Interviewer: The target is a LuxR family regulatory protein from Thermoanaerobacteraceae, possibly a single domain of it.

Target sequence: MIIKLLAEKIATEYEKIVKEKEINEIKILALEVKGYRELNIAEALGIEVVTVRYHKIKIVEKLGLENIKEAVIKAIKLVLVNFD

Starting nanobody sequence: QVQLVESGGGVVQTGDSLMLSCTVSGHTSSTGIVGWFRQTPRKQREFVAAIFWSIDKTIYGNSVKGRFTVSRDNAKNMVYLRMNSLKPEDTAVYFCAVIREDGDYYLGERYFDYWGQGTQVTVSS

A model of the two together, with the target as the first chain:
């Protein structure tokens, strides 16, 4: 329950800061926050693992970061700062 | 074991086009990414462009968007970089590289484990 609410808040905060929205990026970022491994993300979304990799790189690029771990941390911080 | 060899570098004039080639020998995974980087003296290698080996996706650095095109021919084990509208600022040694297969990944040089020896591109005024 709390993890599902966190995922919805993360999607909202990501959409506020990126100019070109992509639904798979939102879904992938939320699953990364939940600790899903790359193969399980691919299965959950019905796409190939290499396509998940492409979207992860685009998330990192759009946020101006170095890797997916930093993107996850930023997403969590944005939710915490804006939860009030 | 992955080996990479770049070719096609040379001296050209501002505004010219040039195509670089990269031969990729060895195993290339279905999640493989081949990248082009460039380096000037006293600077870290700058990301130029990348292409996914198994899907039709490419990524470009901001300084080359709209001028450079990366492509591949899997049957020939080749990746190409077509450079249009060249500027003196594009002068560099150009390297092709393959992304590491495990761990974290992104498009910085530290995430690429296999590198060619480079080919010089010089753009005159």
């Amino acid at each position: 329950m709390i993890i599902k609410l966190l995922a919805e808040k993360i999607a909202t905060e990501y959409e506020k800061i990126v100019k070109e929205k992509e639904i798979n990026e939102i879904k992938i970022l939320a699953l990364e926050v939940k600790g899903y491994r790359e193969l399980n993300i691919a299965e959950a979304l019905g796409i190939e693992v290499v396509t998940v990799r492409y979207h992860k790189i685009k998330i990192v690029e759009k946020l101006g970061l170095e890797n997916i771990k930093e993107a996850v941390i930023k997403a969590i911080k944005l939710v915490l700062v804006n939860f009030d | 074991q992955v080996q990479l060899v770049e070719s096609g570098g040379g001296v050209v004039q501002t505004g010219d086009s040039l195509m670089l080639s990269c031969t990729v020998s060895g195993h290339t995974s279905s999640t493989g990414i081949v990248g082009w980087f460039r380096q000037t003296p006293r600077k870290q290698r700058e990301f130029v462009a990348a292409i996914f080996w198994s899907i039709d996706k490419t990524i470009y650095g901001n300084s080359v968007k709209g001028r450079f095109t990366v492509s591949r021919d899997n049957a020939k084990n080749m990746v190409y970089l077509r450079m249009n509208s060249l500027k003196p600022e594009d002068t560099a040694v150009y390297f092709c590289a393959v992304i590491r297969e495990d761990g974290d990944y992104y498009l910085g040089e530290r995430y690429f484990d296999y590198w060619g020896q480079g080919t010089q591109v010089t753009v005159s005024s």

Designer: All the structures and outcomes here are computed predictions, not measurements.

Interviewer: Numbering each chain sequentially, what happens when the nanobody takes Y to F at position 106 and R to T at position 110?

Designer: Predicted binding is much weaker. In the starting CDR3 loop, Y106 lies against the target's I57, V60, E61 and E66, and R110 forms a salt bridge with that E66. The variant gives up a hydroxyl and a positive charge, and has no reliable pose to show which matters.

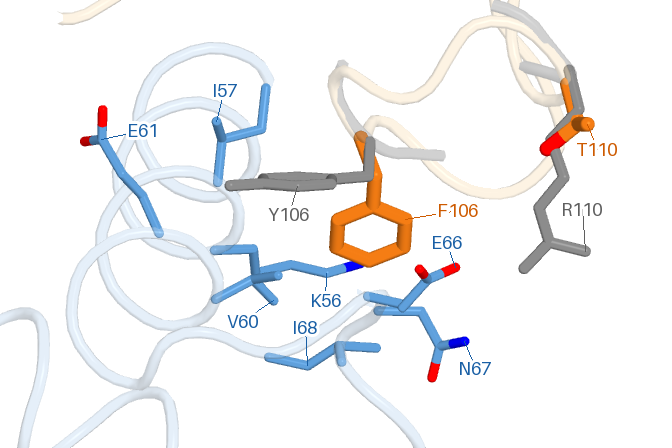
Y to F at position 106 and R to T at position 110 near target I57, E61 and E66, with old side chains gray, new ones orange and target residues blue. Each close-up shows one of several predicted models, with close polar atoms joined by dashes; some don't hold up in repeat predictions, and the text doesn't count them.

Interviewer: What about K to E at position 57 with Y to I at position 105?

Designer: That ranks far lower, with no dependable placement. The binder's K57, in CDR2, originally touches target Y54, while Y105 hydrogen-bonds to target E38 and K56 and rests on R53 and I57. Isoleucine cannot make those hydrogen bonds, though the charge reversal may also contribute.

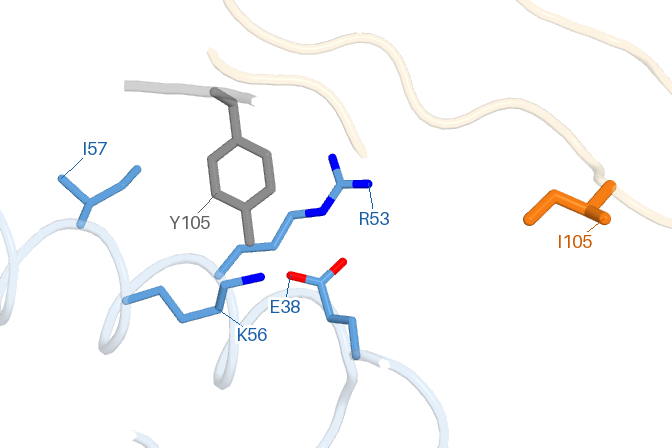
Y to I at position 105, overlaid on the earlier pose beside target E38, R53, K56 and I57.

Interviewer: And S to K at position 54 with Y to K at position 111?

Designer: The modelled interaction gets much weaker. Binder S54 only grazes target V50, and Y111 hydrogen-bonds to the backbone of target E66. Two flexible, charged lysines may suit those sites poorly, but their placement is uncertain.

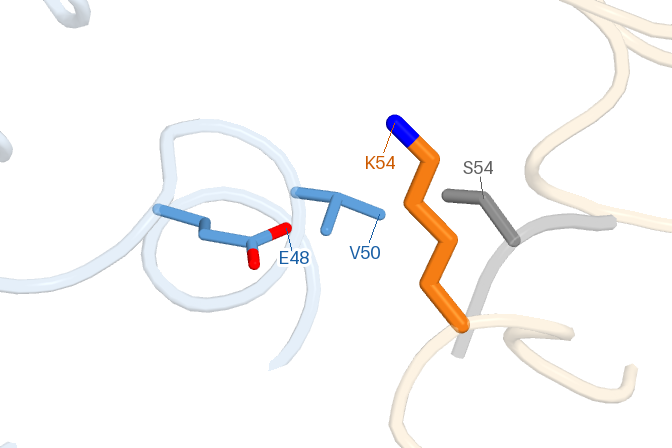
S to K at position 54, near target E48 and V50.

Interviewer: How about I to P at position 55 and Y to P at position 111?

Designer: The pair is predicted to be strongly deleterious, and no clear pose emerges. Binder I55 normally covers target V50. Proline restricts the backbone and lacks tyrosine's hydroxyl, so it could distort CDR2 and CDR3 while removing the bond to target E66.

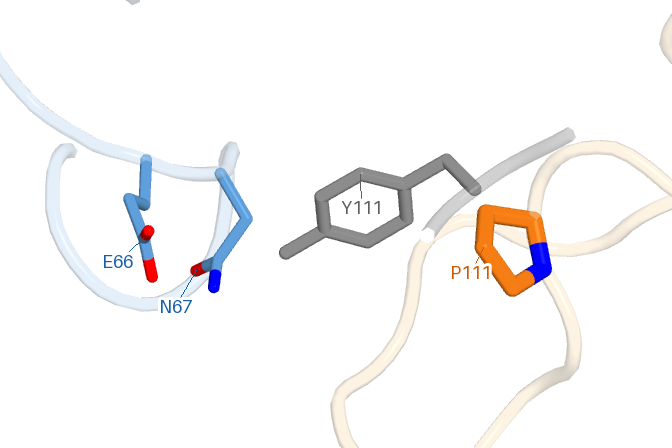
Y to P at position 111, overlaid on the earlier pose beside target E66 and N67.

Interviewer: What comes of L to I at position 107 with Y to N at position 111?

Designer: It ranks far below the incumbent, still the starting design, and cannot be placed reliably. Binder L107 sits against target I57. Isoleucine branches closer to the backbone and may fit differently, while asparagine may be too short to reach the target's E66 backbone.

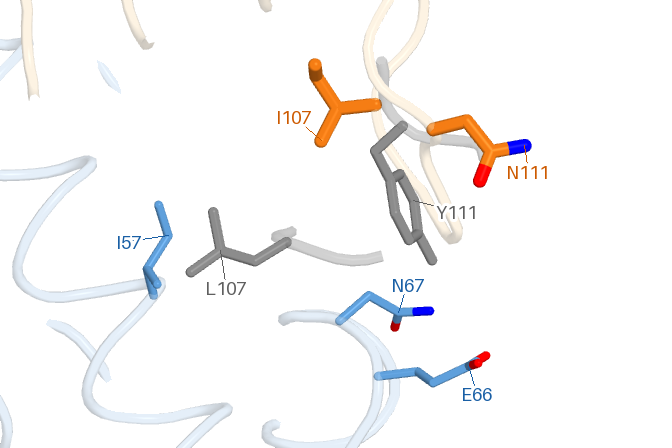
L to I at position 107 and Y to N at position 111, overlaid on the earlier pose near target I57, E66 and N67.

Interviewer: Suppose we take T to Q at position 31 and F to Y at position 52.

Designer: Predicted binding is far weaker. T31, in CDR1, touches target V50 and hydrogen-bonds to R53, and binder F52 lies against target V50 and Y54. A longer polar side chain or an extra hydroxyl could disturb this patch, although the new pose is too uncertain to tell.

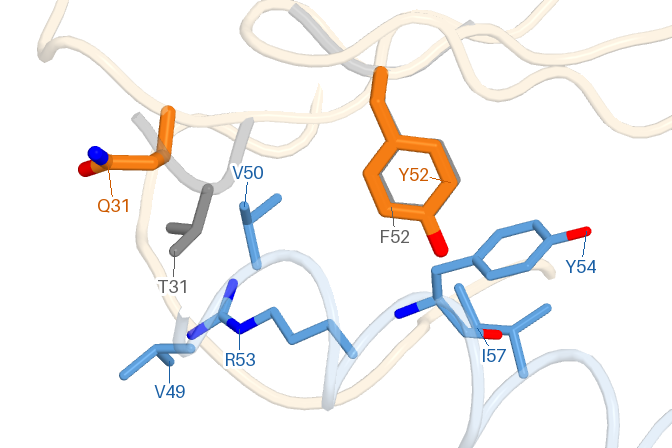
T to Q at position 31 and F to Y at position 52, overlaid on the earlier pose near target V50, R53 and Y54.

Interviewer: And Y to E at position 105 with L to F at position 107?

Designer: This variant ranks much lower and finds no convincing pose. Both original residues contact target I57. Glutamate would bring negative charge near that hydrophobic residue and the target's acidic E38, and phenylalanine may crowd the site.

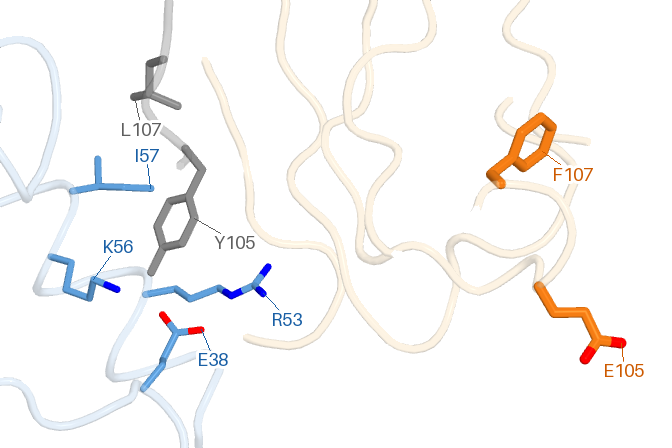
Y to E at position 105 and L to F at position 107, overlaid on the earlier pose near target E38, R53, K56 and I57.

Interviewer: What of Y to G at position 106 with R to E at position 110?

Designer: The modelled interaction gets weaker, and the pose is unresolved. Glycine removes the ring lying along the target's helix. Glutamate replaces the positive partner of target E66 with a like charge, which plausibly repels it.

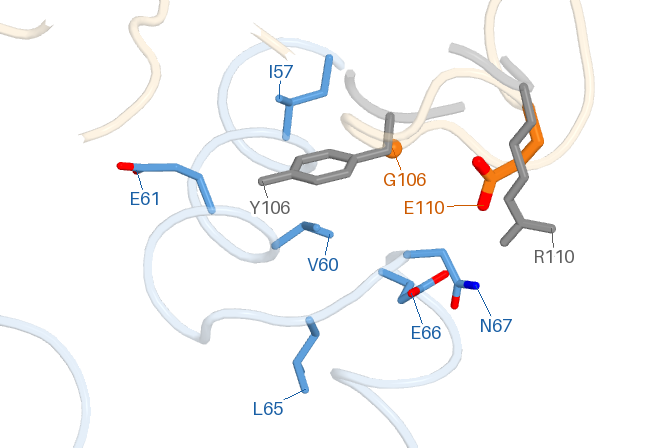
Y to G at position 106 and R to E at position 110, near target I57, V60, E61 and E66.

Interviewer: How does D to S at position 104 fare with L to W at position 107?

Designer: Together they are predicted to be highly deleterious. Serine cannot keep binder D104's salt bridge to target K69, and tryptophan may be too bulky for leucine's place on target I57. Without a trustworthy pose, either explanation is an inference.

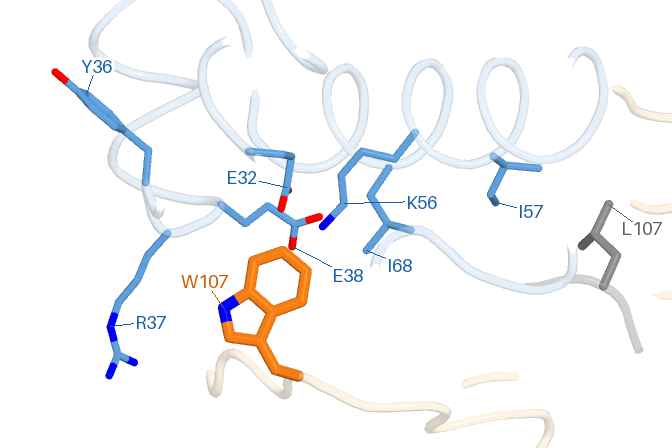
L to W at position 107, overlaid on the earlier pose near target E38, K56, I57 and I68.

Interviewer: And F to E at position 52 with D to Q at position 104?

Designer: Predicted binding is much weaker, with no settled placement. A carboxylate is probably a poor substitute for the ring against target V50 and Y54, and neutral glutamine gives up the charge pairing with target K69.

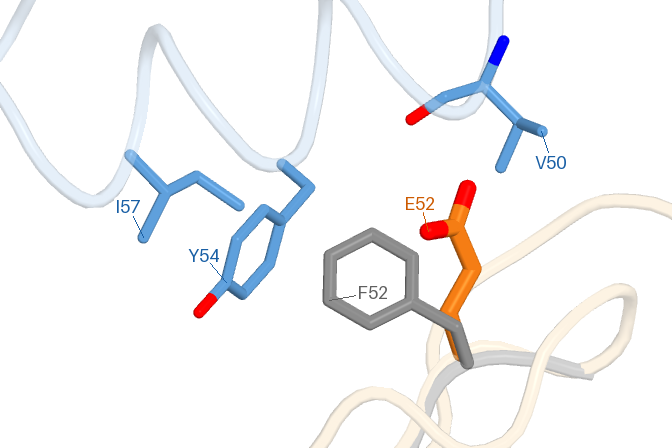
F to E at position 52, overlaid on the earlier pose beside target V50, Y54 and I57.

Interviewer: What about T to I at position 31 with Y to G at position 106?

Designer: That ranks higher and becomes the incumbent. I31 loses threonine's steady contacts with target V50 and R53, and G106 only brushes target I57 and E66. The gains lie elsewhere: binder I59 now reaches target K58 and E61, and the framework's K65 forms a salt bridge with that E61. Removing the ring may let the nanobody settle differently. The same glycine ranked lower alongside glutamate at position 110, so its companion mutation matters.

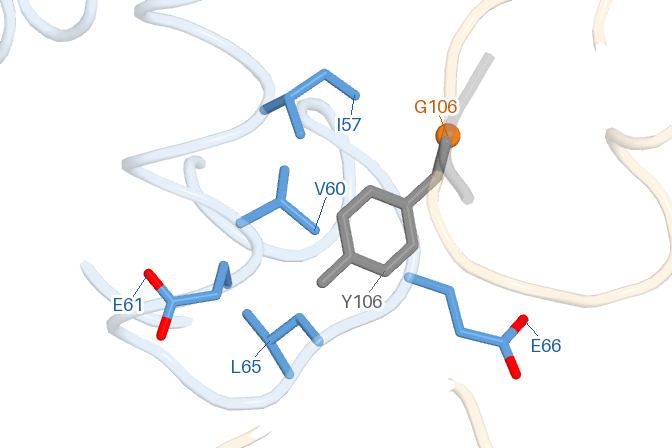
Y to G at position 106, near target I57, V60, E61 and E66.

Interviewer: From there, what do Y to P at position 105 and Y to L at position 111 do?

Designer: The modelled interaction gets far weaker, and no firm pose remains. In the incumbent, Y105 rests on target R53 and I57, while Y111 touches target E66 and hydrogen-bonds to N67. Both rings disappear, leucine's side chain cannot hydrogen-bond, and proline may reshape the loop.

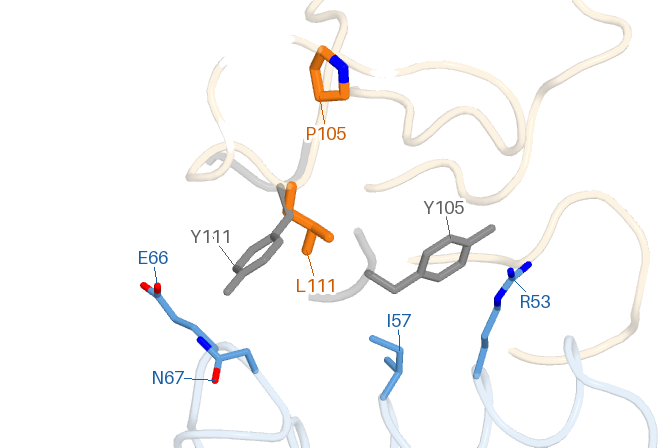
Y to P at position 105 and Y to L at position 111, overlaid on the earlier pose near target R53, I57, E66 and N67.

Interviewer: And L to Q at position 107 with G to K at position 108?

Designer: It ranks far lower. Binder L107 now nestles against target I57, V60 and E61 and makes a backbone hydrogen bond with E66, which binder G108 just skims. Glutamine may be too polar for that patch and lysine too large for the adjoining spot, though the variant's geometry is uncertain.

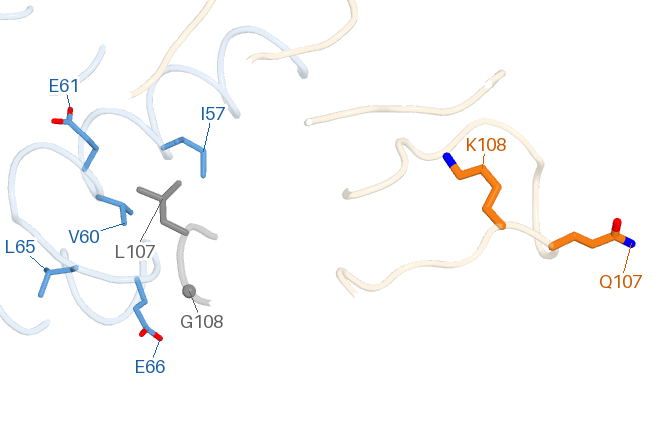
L to Q at position 107 and G to K at position 108, overlaid on the earlier pose near target I57, V60, E61 and E66.

Interviewer: What if L to Q at position 107 comes with I to P at position 55?

Designer: Predicted binding is again much weaker, without a reliable pose. This alters two hydrophobic contacts, one at target V50 and one at I57 and V60. The repeat casts suspicion on glutamine but does not isolate it.

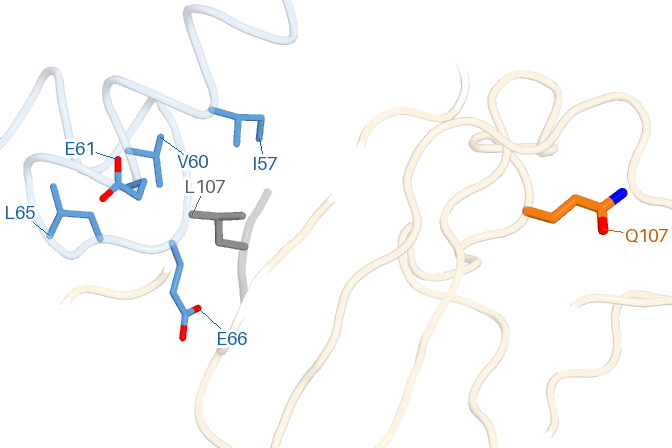
L to Q at position 107, overlaid on the earlier pose beside target I57, V60 and E61.

Interviewer: How about I to L at position 33 and T to A at position 58?

Designer: The pair is predicted to be beneficial, and both are carried forward. Binder position 33, in CDR1, has no consistent target contact before or after, and position 58, in CDR2, still only grazes target Y54 and K58. The contacts do not explain the gain.

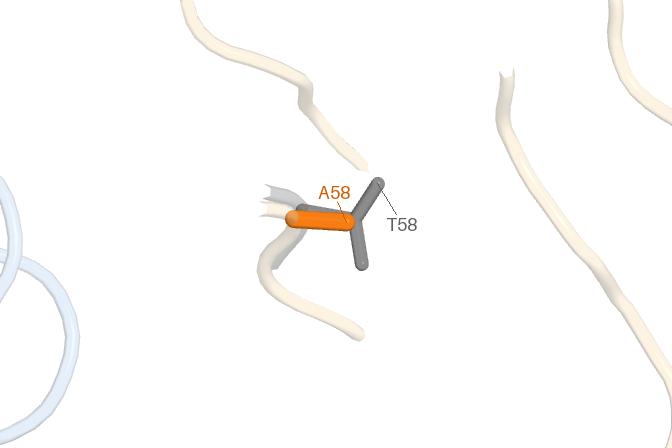
T to A at position 58, with no target residue close enough to be drawn.

Interviewer: What follows from F to S at position 52 with G to S at position 106?

Designer: The variant ranks much lower and has no clear placement. The incumbent's F52 spans target V50, R53 and Y54, a surface serine is too small to cover. That seems the likelier cause, though the mutation at position 106 could contribute.

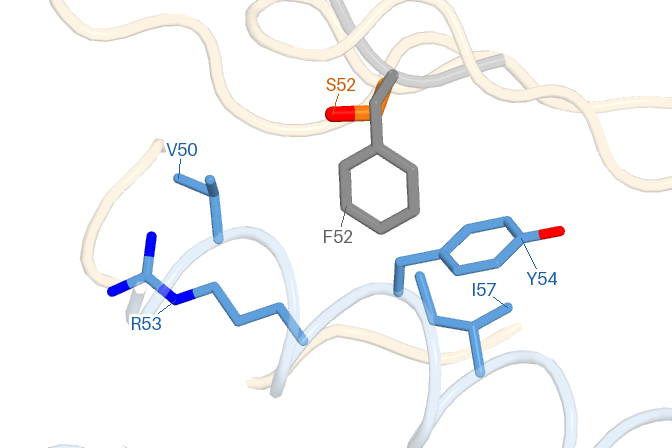
F to S at position 52, near target V50, R53, Y54 and I57.

Interviewer: And I to D at position 55 with R to D at position 110?

Designer: The modelled interaction gets much weaker, and the pose becomes doubtful. One aspartate replaces the hydrophobic contact with target V50. Binder R110 by now only brushes target E66 and N67, but an acid there could still be repelled by the glutamate.

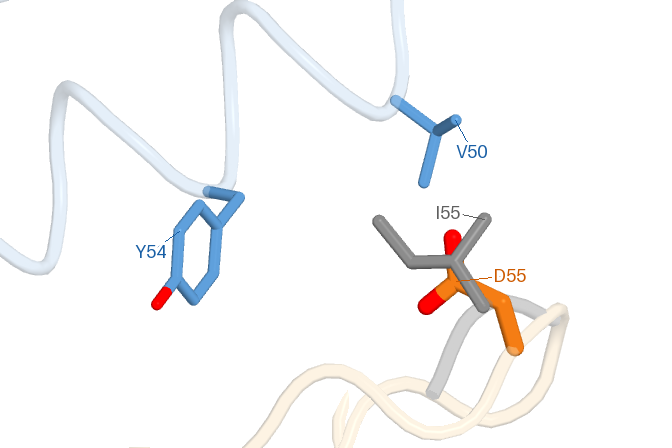
I to D at position 55, near target V50 and Y54.

Interviewer: What about I to M at position 55 with E to D at position 101?

Designer: Predicted binding is weaker. Binder M55 still touches target V50, and D101, in CDR3, keeps glutamate's salt bridge and backbone hydrogen bond to target R53. The contacts are unchanged, so they leave the loss unexplained.

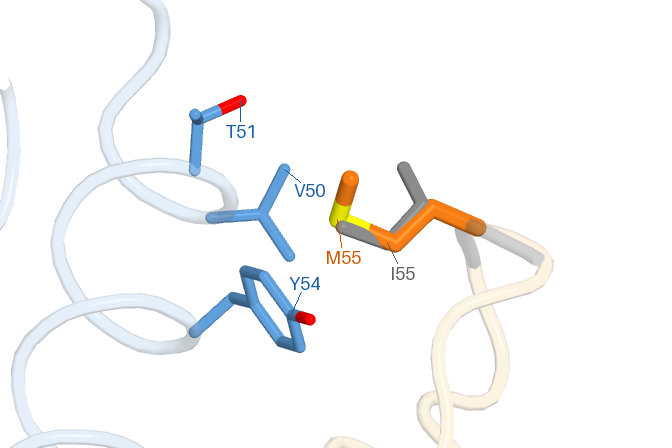
I to M at position 55, near target V50, T51 and Y54.

Interviewer: And A to G at position 58 with G to Q at position 106?

Designer: Predicted binding is stronger, making this the incumbent. Where glycine made only glancing contact, Q106 lies against target N67 and hydrogen-bonds to the backbone of I68, a role suited to a long side chain ending in an amide. Binder G58 merely grazes target Y54. Elsewhere, binder F52 gains contact with target I57, and G108 forms a backbone hydrogen bond with target E66. Binder E101 loses its salt bridge to target R53, and Y111 its contact with target E66. Glutamine offers the more visible explanation, but neither mutation appears alone.

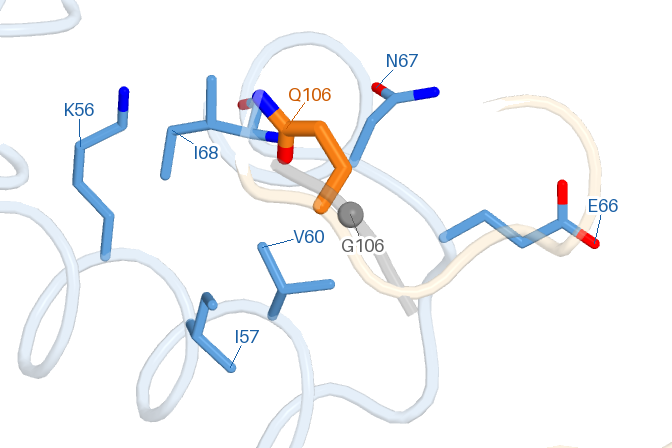
G to Q at position 106, near target I57, E66, N67 and I68.

Interviewer: Which design is best overall?

Designer: This last one, which ranks far higher than the start, with moderate confidence in its predicted interface. It carries T to I at position 31, I to L at position 33, T to G at position 58 and Y to Q at position 106.

Final sequence: QVQLVESGGGVVQTGDSLMLSCTVSGHTSSIGLVGWFRQTPRKQREFVAAIFWSIDKGIYGNSVKGRFTVSRDNAKNMVYLRMNSLKPEDTAVYFCAVIREDGDYQLGERYFDYWGQGTQVTVSS

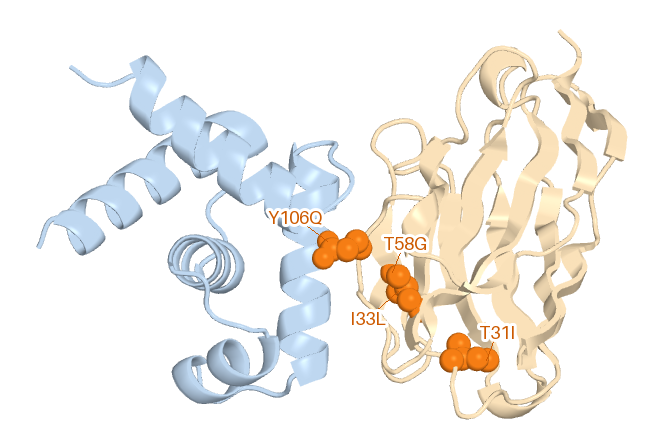
The whole final complex, with the target pale blue, the binder pale orange and side chains that differ from the start as orange spheres.

Interviewer: So what does this target want from a binder?

Designer: The predictions favor hydrophobic and aromatic side chains along the target's helical surface from V50 to E61. The binder's F52 and I55 cover the V50 end, its Y105 lies on target R53 and I57, and its I59 and L107 extend the packing to target E61. Two binder lysines flank these, with K57 against target Y54 and K65 paired with target E61.

At the target's E66 to I68 stretch, they favor hydrogen bonds, supplied by the binder's Q106 and Y111 and the backbones of L107 and G108. Position 106 does not need a ring, and position 31 does not need a steady contact.

They disfavor variants that put charged or small polar residues at the hydrophobic positions, introduce proline into the contacting loops, replace Y111, or place an acid at position 110 near target E66. Even conservative replacements at binder positions 52, 55 and 107 appear only in lower-ranking variants. Because every variant carries two mutations, these preferences for individual positions remain inferences.